The starting design was a 69-residue helical minibinder that lay with its second and third helices against the bacterial outer membrane lipoprotein Blc. All structures and outcomes here were computed rather than measured, with binding assessed from the interfaces of modelled complexes.

Target sequence: MRQLSVLLLAFLLGGCMSGARKEPLPTVASVDLQRMMGDWYVIANIPPWIEKDAVNSVENYRLDEDGNIPTTFTYRKKTFDGPRRKMTSKAFVVNRQTHAEWGVQFIWPIKAEYLIVWLADDYSVVIVGRSKRDYLWLMARRPQIPEAQLRELRQRITAMGYDVSKLRLVPQRWPEVPEKQ

Starting binder sequence: MEEFRKLIERILDDILEYAPDADQARRMMMTLLIIVEELGSEDQIELAHELKAEYNEKVDEMQEAAEAQ

Predicted complex (target, then binder):
Amino acid sequence: MRQLSVLLLAFLLGGCMSGARKEPLPTVASVDLQRMMGDWYVIANIPPWIEKDAVNSVENYRLDEDGNIPTTFTYRKKTFDGPRRKMTSKAFVVNRQTHAEWGVQFIWPIKAEYLIVWLADDYSVVIVGRSKRDYLWLMARRPQIPEAQLRELRQRITAMGYDVSKLRLVPQRWPEVPEKQ
Amino acid sequence: MEEFRKLIERILDDILEYAPDADQARRMMMTLLIIVEELGSEDQIELAHELKAEYNEKVDEMQEAAEAQ
């Protein structure tokens, strides 16, 4: 009773504060954190705003000694030779039974919800979502995924309750070129 | 809505003035957006997104100026 109530409260608090009235967004049953580490190319996303200009977006995850996940997000502004930009954060594992629910913190004490809602068996592709179905990230170990796979994943994103028409492809071209002055 | 805009612009201006570098400025702006997304109306959230996009350009300008030195 107490343990079930604590788990229920954690889910409700994650969705309750801003009128999260949608069905919970289920995560994958288990994630090997070490296998989630390293670089993830952002293939497509539903971003929190119309961000008009990021290309070559990459998330990097590392596992620290405390079991937390320092993160580095990098991108090029507007063009593949545009200015290189970086933003750091730290993710905290909220659900230690699954490892599939993280809280991403840019400034203490505020954490943004981060749910691993689909993950390929070989850890080549991941979908990260949120209970409100407001934002989503489709990321991969390589800068491209097969078009047939992208089509299948669009159907899955729709089935999760997202408006897939808002999904934007993030341009990826590697290796990178030098920054234009 | 005009009062909300002024409040957000004041916070963003303070971020530009007092953040020690571009990474911290971006993290502070992201935190502000997270708070607005949790507590704000749809119109307030859209306005905050527009203002953050505008202020991201200002952070980029600050970073470029610092890198030139």
């Amino acid at each position: 009773m107490r343990q079930l109530s604590v788990l229920l409260l954690a889910f409700l608090l994650g969705g309750c504060m801003s009128g999260a009235r949608k069905e919970p967004l289920p995560t994958v049953a288990s994630v090997d954190l070490q296998r989630m580490m390293g670089d993830w190319y952002v293939i497509a996303n539903i971003p929190p705003w119309i961000e008009k200009d990021a290309v070559n977006s990459v998330e990097n995850y590392r596992l620290d000694e405390d079991g937390n996940i320092p993160t580095t997000f990098t991108y090029r502004k507007k063009t593949f030779d545009g200015p290189r930009r970086k933003m750091t954060s730290k993710a905290f594992v909220v659900n230690r039974q699954t490892h599939a629910e993280w809280g991403v913190q840019f400034i203490w004490p505020i954490k943004a919800e981060y749910l691993i809602v689909w993950l390929a068996d070989d850890y080549s592709v991941v979908i990260v979502g949120r209970s409100k179905r407001d934002y989503l990230w489709l990321m991969a170990r390589r800068p491209q995924i097969p078009e047939a796979q992208l089509r299948e994943l669009r159907q899955r994103i729709t089935a999760m309750g997202y408006d897939v028409s808002k999904l934007r492809l993030v341009p990826q071209r590697w290796p990178e070129v030098p920054e234009k002055q | 809505m005009e009062e909300f805009r002024k409040l957000i612009e004041r916070i963003l201006d303070d971020i530009l003035e007092y953040a020690p570098d571009a990474d911290q400025a971006r993290r502070m702006m992201m935190t502000l957006l997270i708070i607005v997304e949790e507590l704000g109306s749809e119109d307030q959230i859209e306005l905050a997104h527009e203002l953050k996009a505008e202020y991201n350009e200002k952070v980029d300008e600050m970073q470029e100026a610092a890198e030139a030195q």

On helix 2, the binder's Met30, Thr31, Ile34 and Ile35 covered a hydrophobic patch formed by Blc's Met87, Phe106, Ile107, Ile110 and Ala112, while its Asp23 and Arg27 hydrogen-bonded to Blc's Thr88. Helix 3 ran past the target's Trp49 and presented acidic side chains to the target's Lys77 and Arg85.

What I34A and N56L did in the first mutant, basically, was reduce predicted binding. Binder Ile34 had nestled against Blc's Phe106, Ile110 and Ala112, whereas Asn56, on helix 3, had only grazed Blc's Glu51. The mutant could not be placed reliably on the target. Alanine would plausibly leave a hollow in the hydrophobic patch, though the mutations were not tested separately.

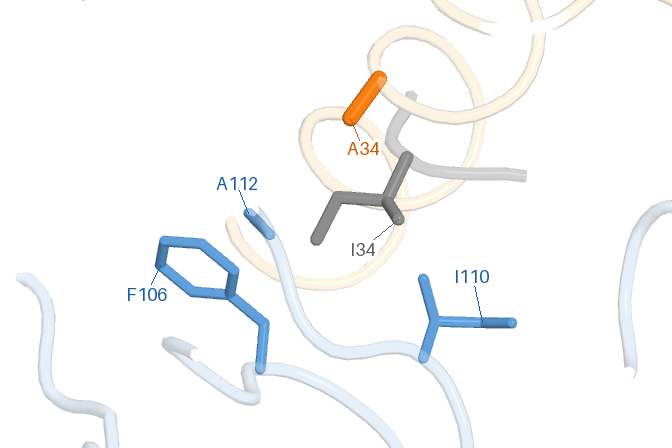
I34A is shown beside Blc's Phe106, Ile110 and Ala112, with the old side chain gray, the new one orange and target residues blue. Dashes in these pictures mark polar contacts in a single prediction; a bond that most other predictions lack is treated as absent in the text.

With D23Y and I35E introduced into the starting design, the predicted affinity fell. Binder Asp23 had hydrogen-bonded to Blc's Thr88, and binder Ile35 had leaned on Blc's Ile110. Again no dependable model of the complex emerged. A bulky ring at a polar site or a charge against a hydrocarbon surface could each have been responsible.

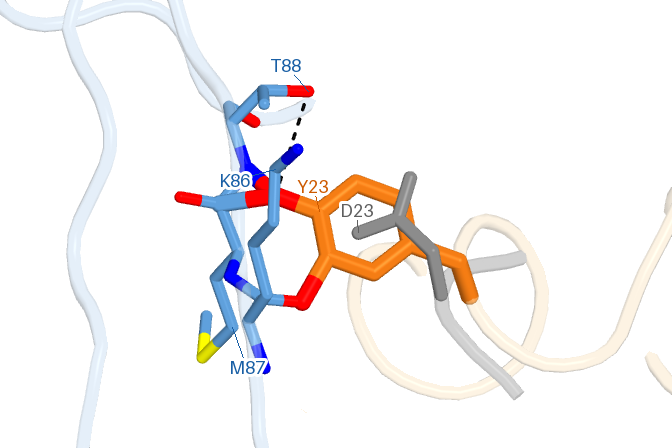
D23Y is shown with the target's Lys86, Met87 and Thr88.

According to the prediction, K52L made the binder better at holding the target. The lysine on helix 3 had hardly reached Blc's Trp49, but leucine settled against it, and binder Met29 joined in. Binder Arg26 traded the target's Lys86 and Met87 for its Ile50. A branched hydrocarbon probably suited the indole ring better than a flexible, charged chain. This mutant became the current lead.

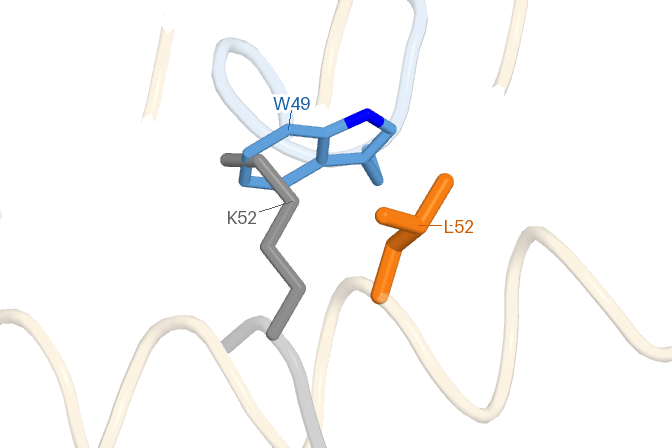
K52L is shown with the target's Trp49.

The L7V and Y18W mutant was predicted to bind about as well as the current lead. On helix 1, Leu7 had touched Blc's Leu8, Leu9 and Leu12, and Tyr18 had brushed Blc's Arg2. Neither replacement made a lasting contact, which suggested that this helix contributed little to the interface. Neither was kept.

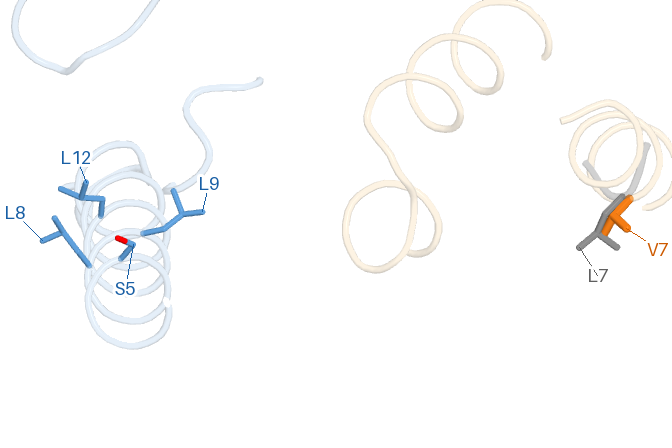
L7V is shown with the target's Ser5, Leu8, Leu9 and Leu12.

What D60R did was sharply reduce predicted binding. Asp60, on helix 3, had formed salt bridges with Blc's Lys77 and Arg85, and with arginine there the binder's position became uncertain. The charge reversal most likely turned attraction into repulsion, and the aspartate stayed.

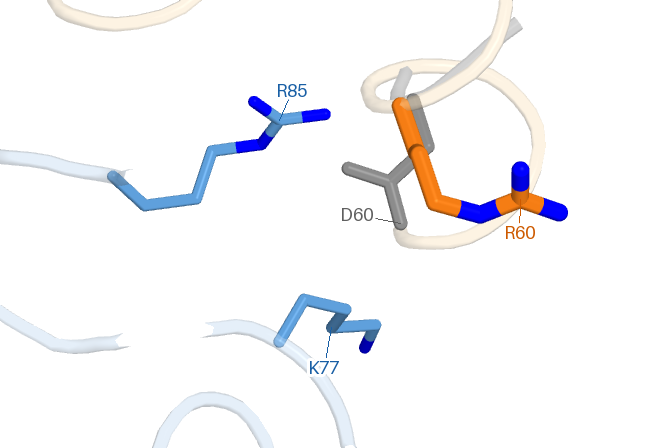
D60R is shown with the target's Lys77 and Arg85.

With T31F and L33F introduced on helix 2, the computed affinity held steady. Binder Phe31 kept contact with Blc's Ile107 and Ile110 and added Pro109, while binder Phe33 reached the target's Tyr135 as well as Trp49. However, the binder's Met30 and Ile35 came away from Blc's Met87 and Ile110, respectively. The larger rings seemed to redistribute the packing without improving it, and were not retained.

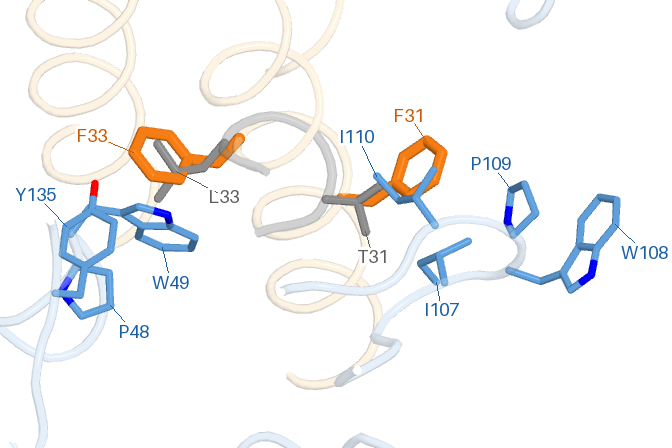
T31F and L33F are shown with target residues including Trp49, Ile107, Pro109, Ile110 and Tyr135.

According to the prediction, D23E and A53E together improved the binder's hold. In the current lead, Asp23 had only skimmed Blc's strand from Lys86 to Thr88; glutamate, one methylene longer, lay along Lys86 and Met87 and hydrogen-bonded to Thr88. On helix 3, Ala53 had scarcely met Blc's Trp49, whereas Glu53 formed a salt bridge with the target's Lys52. Extra reach may have helped at either site, and both mutations joined K52L in the current lead.

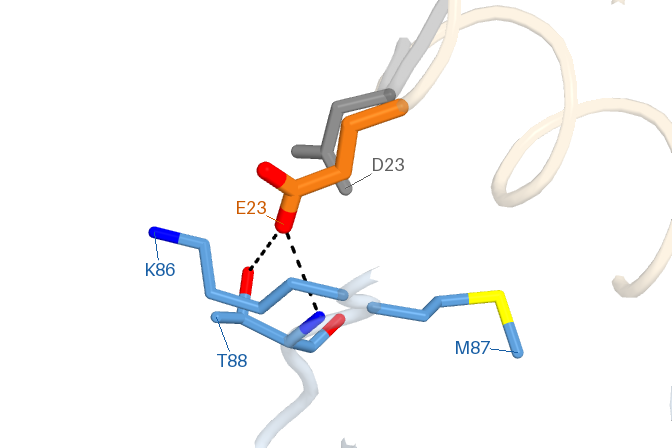
D23E is shown with the target's Lys86, Met87 and Thr88.

The E23V and I34V mutant was expected to bind far worse. Binder Val23 still touched Blc's Lys86, but lost Met87 and had no polar group to bond with Thr88. Binder Val34, a carbon short of isoleucine, kept the target's Ile110 and Ala112 but lost Phe106, as did binder Arg27. Helix 2 had apparently loosened at two anchors, although the cost could not be divided between them.

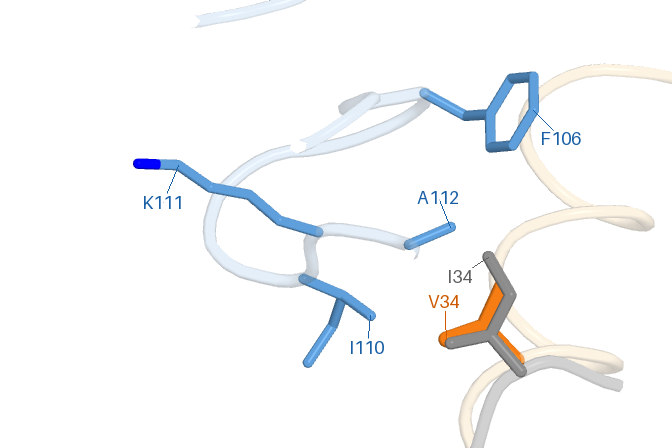
I34V is shown with the target's Phe106, Ile110, Lys111 and Ala112.

With T31S and I35L introduced, the modelled affinity fell. Binder Ser31 stayed against Blc's Ile107 and hydrogen-bonded to its backbone, but gave up the contact threonine had made with Blc's Ile110. Binder Leu35 touched Ile110 just as isoleucine had. The missing methyl group, the altered branching or both may have worsened the fit to this loop.

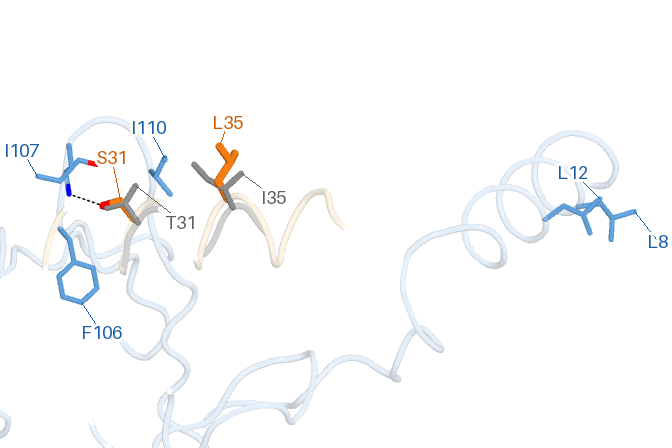
T31S and I35L are shown with target residues including Phe106, Ile107 and Ile110.

By the prediction, A65E made the binder no better or worse at holding the target. Near the end of helix 3, neither alanine nor glutamate made a persistent contact with Blc, so the added charge presumably had no partner. The current lead stood.

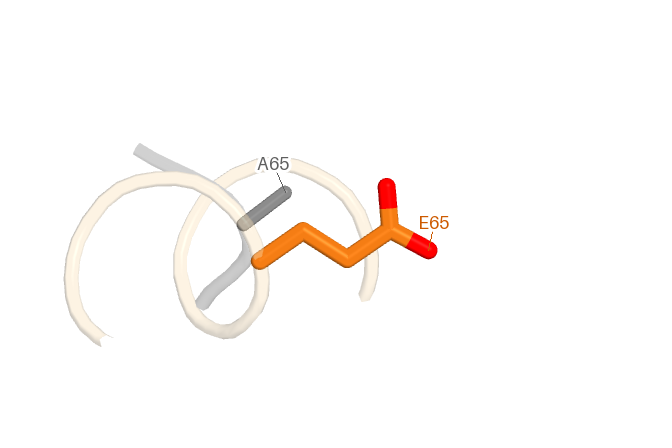
A65E is shown with no target residue near enough to draw.

The Y18R and M30E mutant was predicted to bind worse. On helix 1, Tyr18 had made only a glancing contact, and arginine made no stable one. Binder Met30, by contrast, had sat among Blc's Trp49, Met87 and Phe106. Glutamate kept Phe106 and hydrogen-bonded to Trp49, but no longer packed against Trp49 or Met87. The likelier cause was therefore the cost of stripping water from a carboxylate in a hydrophobic site.

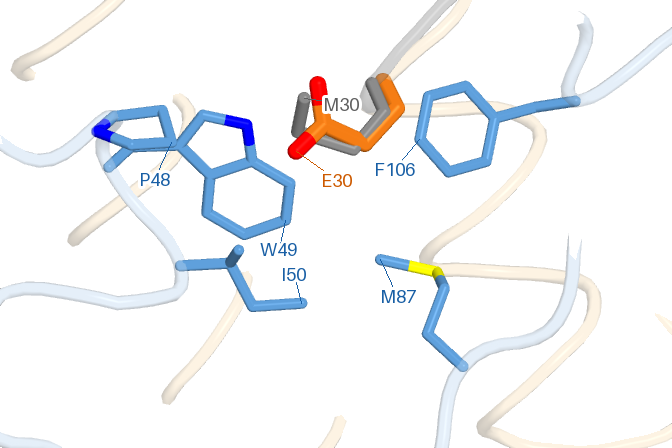
M30E is shown with target residues including Trp49, Met87 and Phe106.

With L7A introduced, the predicted affinity stayed about level. Binder Leu7 had no consistent contact with Blc in the current lead, and alanine had none either. This agreed with the earlier hint that helix 1 was peripheral, and leucine remained.

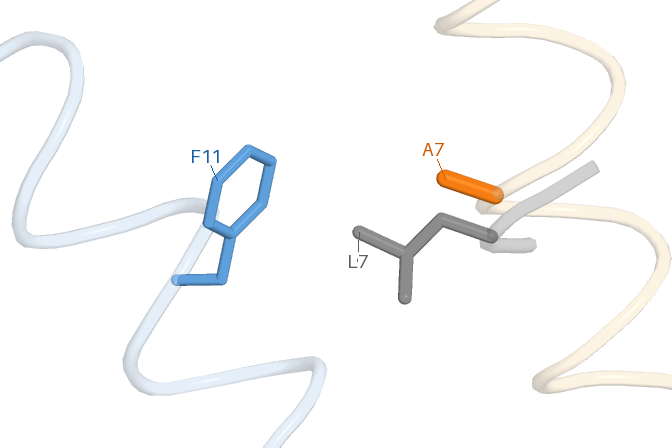
L7A is shown with the target's Phe11.

According to the prediction, E23Y and L52F made the binder much worse at holding the target. Yet binder Tyr23 preserved the contacts with Blc's Lys86, Met87 and Thr88, and binder Phe52 still rested on Blc's Trp49. Elsewhere, binder Arg27 left the target's Phe106, and binder Glu64 lost its salt bridge to the target's Arg85. The rings may have strained the fit, but the contacts did not explain so large a drop.

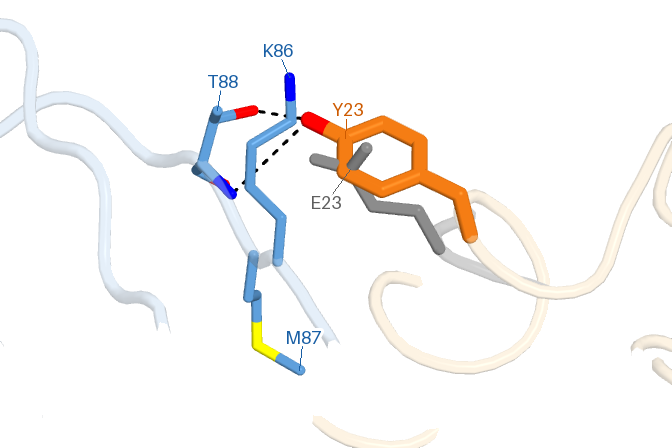
E23Y is shown with the target's Lys86, Met87 and Thr88.

The M28R mutant bound about equally well in the model. On helix 2, methionine had just grazed Blc's Ile107; arginine packed against it, as did the neighboring binder Arg27. That extra contact apparently added little, and the mutation was not carried forward.

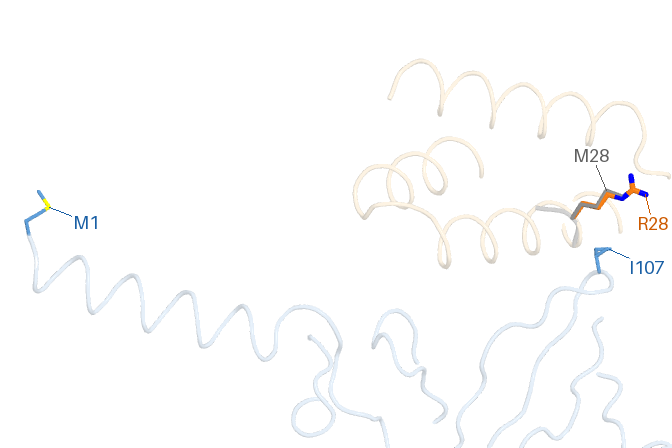
M28R is shown with the target's Met1 and Ile107.

What T31S and H49E did, basically, was leave predicted binding as it was. Binder Ser31 again exchanged contact with Blc's Ile110 for a hydrogen bond to the Ile107 backbone. On helix 3, Glu49 kept the histidine's hydrogen bond to Blc's Tyr135 but not its packing. The mutations could have been neutral or offset each other, and the current lead was unchanged.

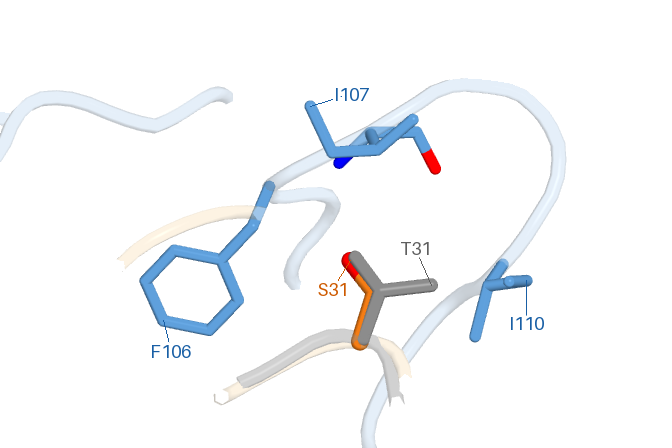
T31S is shown with the target's Phe106, Ile107 and Ile110, with the old binder laid onto the new pose.

With E37L introduced, the predicted affinity rose. Glu37, on helix 2, had made a salt bridge with Blc's Arg130 and a hydrogen bond with Tyr135, but also sat near the target's negatively charged Asp134. Leucine kept the backbone hydrogen bond to Blc's Lys132 and the packing against Tyr135, which binder Leu33 now shared. Relief from repulsion and a more hydrophobic setting for the ring probably outweighed the lost polar bonds. E37L entered the current lead.

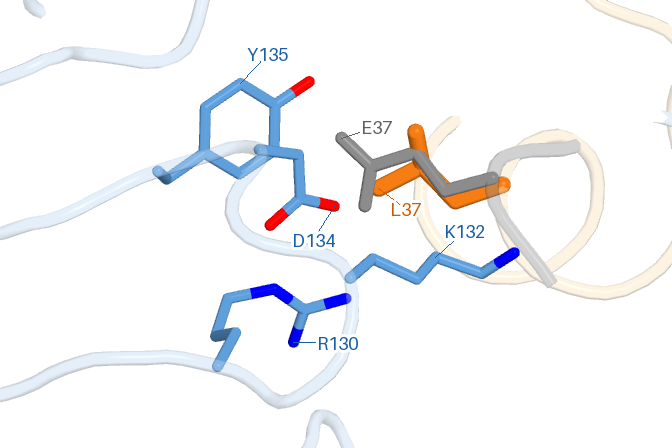
E37L is shown with the target's Arg130, Lys132, Asp134 and Tyr135.

According to the prediction, H49E and N56D strengthened the binder's hold. Binder Asp56 stayed against Blc's Trp49, as asparagine had, and added salt bridges to the target's Lys77 and Arg85. Binder Glu49 kept the hydrogen bond to Blc's Tyr135 and gained packing there. The salt bridges offered the readiest explanation, although N56D was never tested alone. Both mutations were kept.

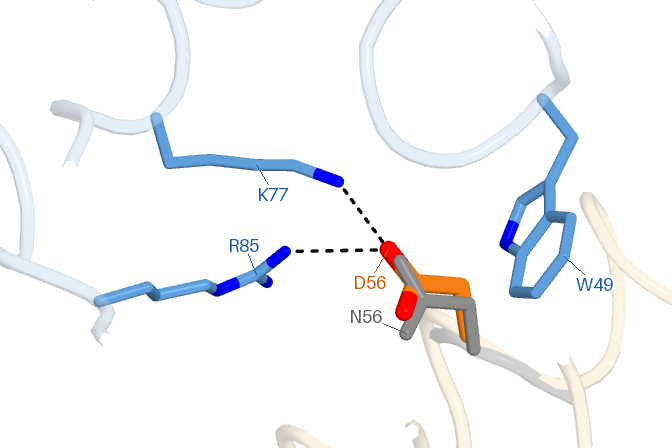
N56D is shown with the target's Trp49, Lys77 and Arg85.

That mutant was the best design overall, carrying D23E, E37L, H49E, K52L, A53E and N56D. Its interface was modelled with confidence, and it was predicted to bind far better than the starting design.

Final binder sequence: MEEFRKLIERILDDILEYAPDAEQARRMMMTLLIIVLELGSEDQIELAEELLEEYDEKVDEMQEAAEAQ

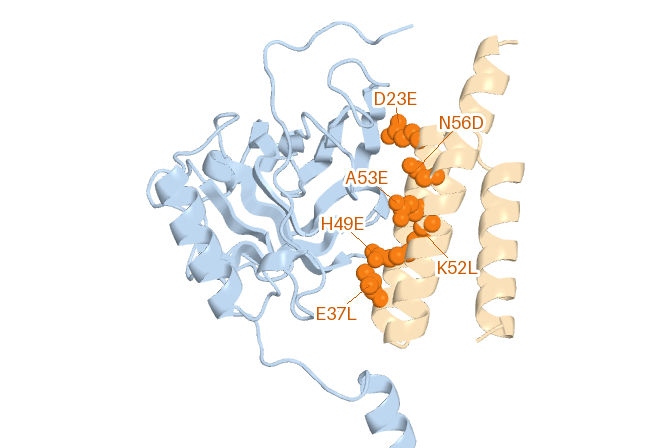
The whole final complex is shown with Blc pale blue, the binder pale orange and the side chains that differ from the start as orange spheres.

Taken together, the predictions favored a hydrophobic center with polar anchors around it. On helix 2, that meant Met30, Thr31, Ile34 and Ile35 over the patch around Blc's Phe106 and Ile110, with the binder's Glu23 and Arg27 hydrogen-bonding to Blc's Thr88. The clearest gains, each from a single mutation, came from placing leucine against a target aromatic ring: binder position 52 on Trp49, and position 37 on Tyr135. Elsewhere on helix 3 the favored design was acidic, with Asp56 and Asp60 facing the basic patch of Blc's Lys77 and Arg85, Glu53 paired with Blc's Lys52, and Glu49 bonded to Blc's Tyr135.

The predictions argued most directly against a positive charge at binder position 60. On the weaker evidence of paired mutations, they also disfavored acids at binder positions 30 and 35, smaller side chains at 34, tyrosine or valine at 23, and possibly leucine at 35 or phenylalanine at 52. The changes tried on helix 1 and at binder positions 28 and 65 brought no predicted gain, nor did larger rings at 31 and 33.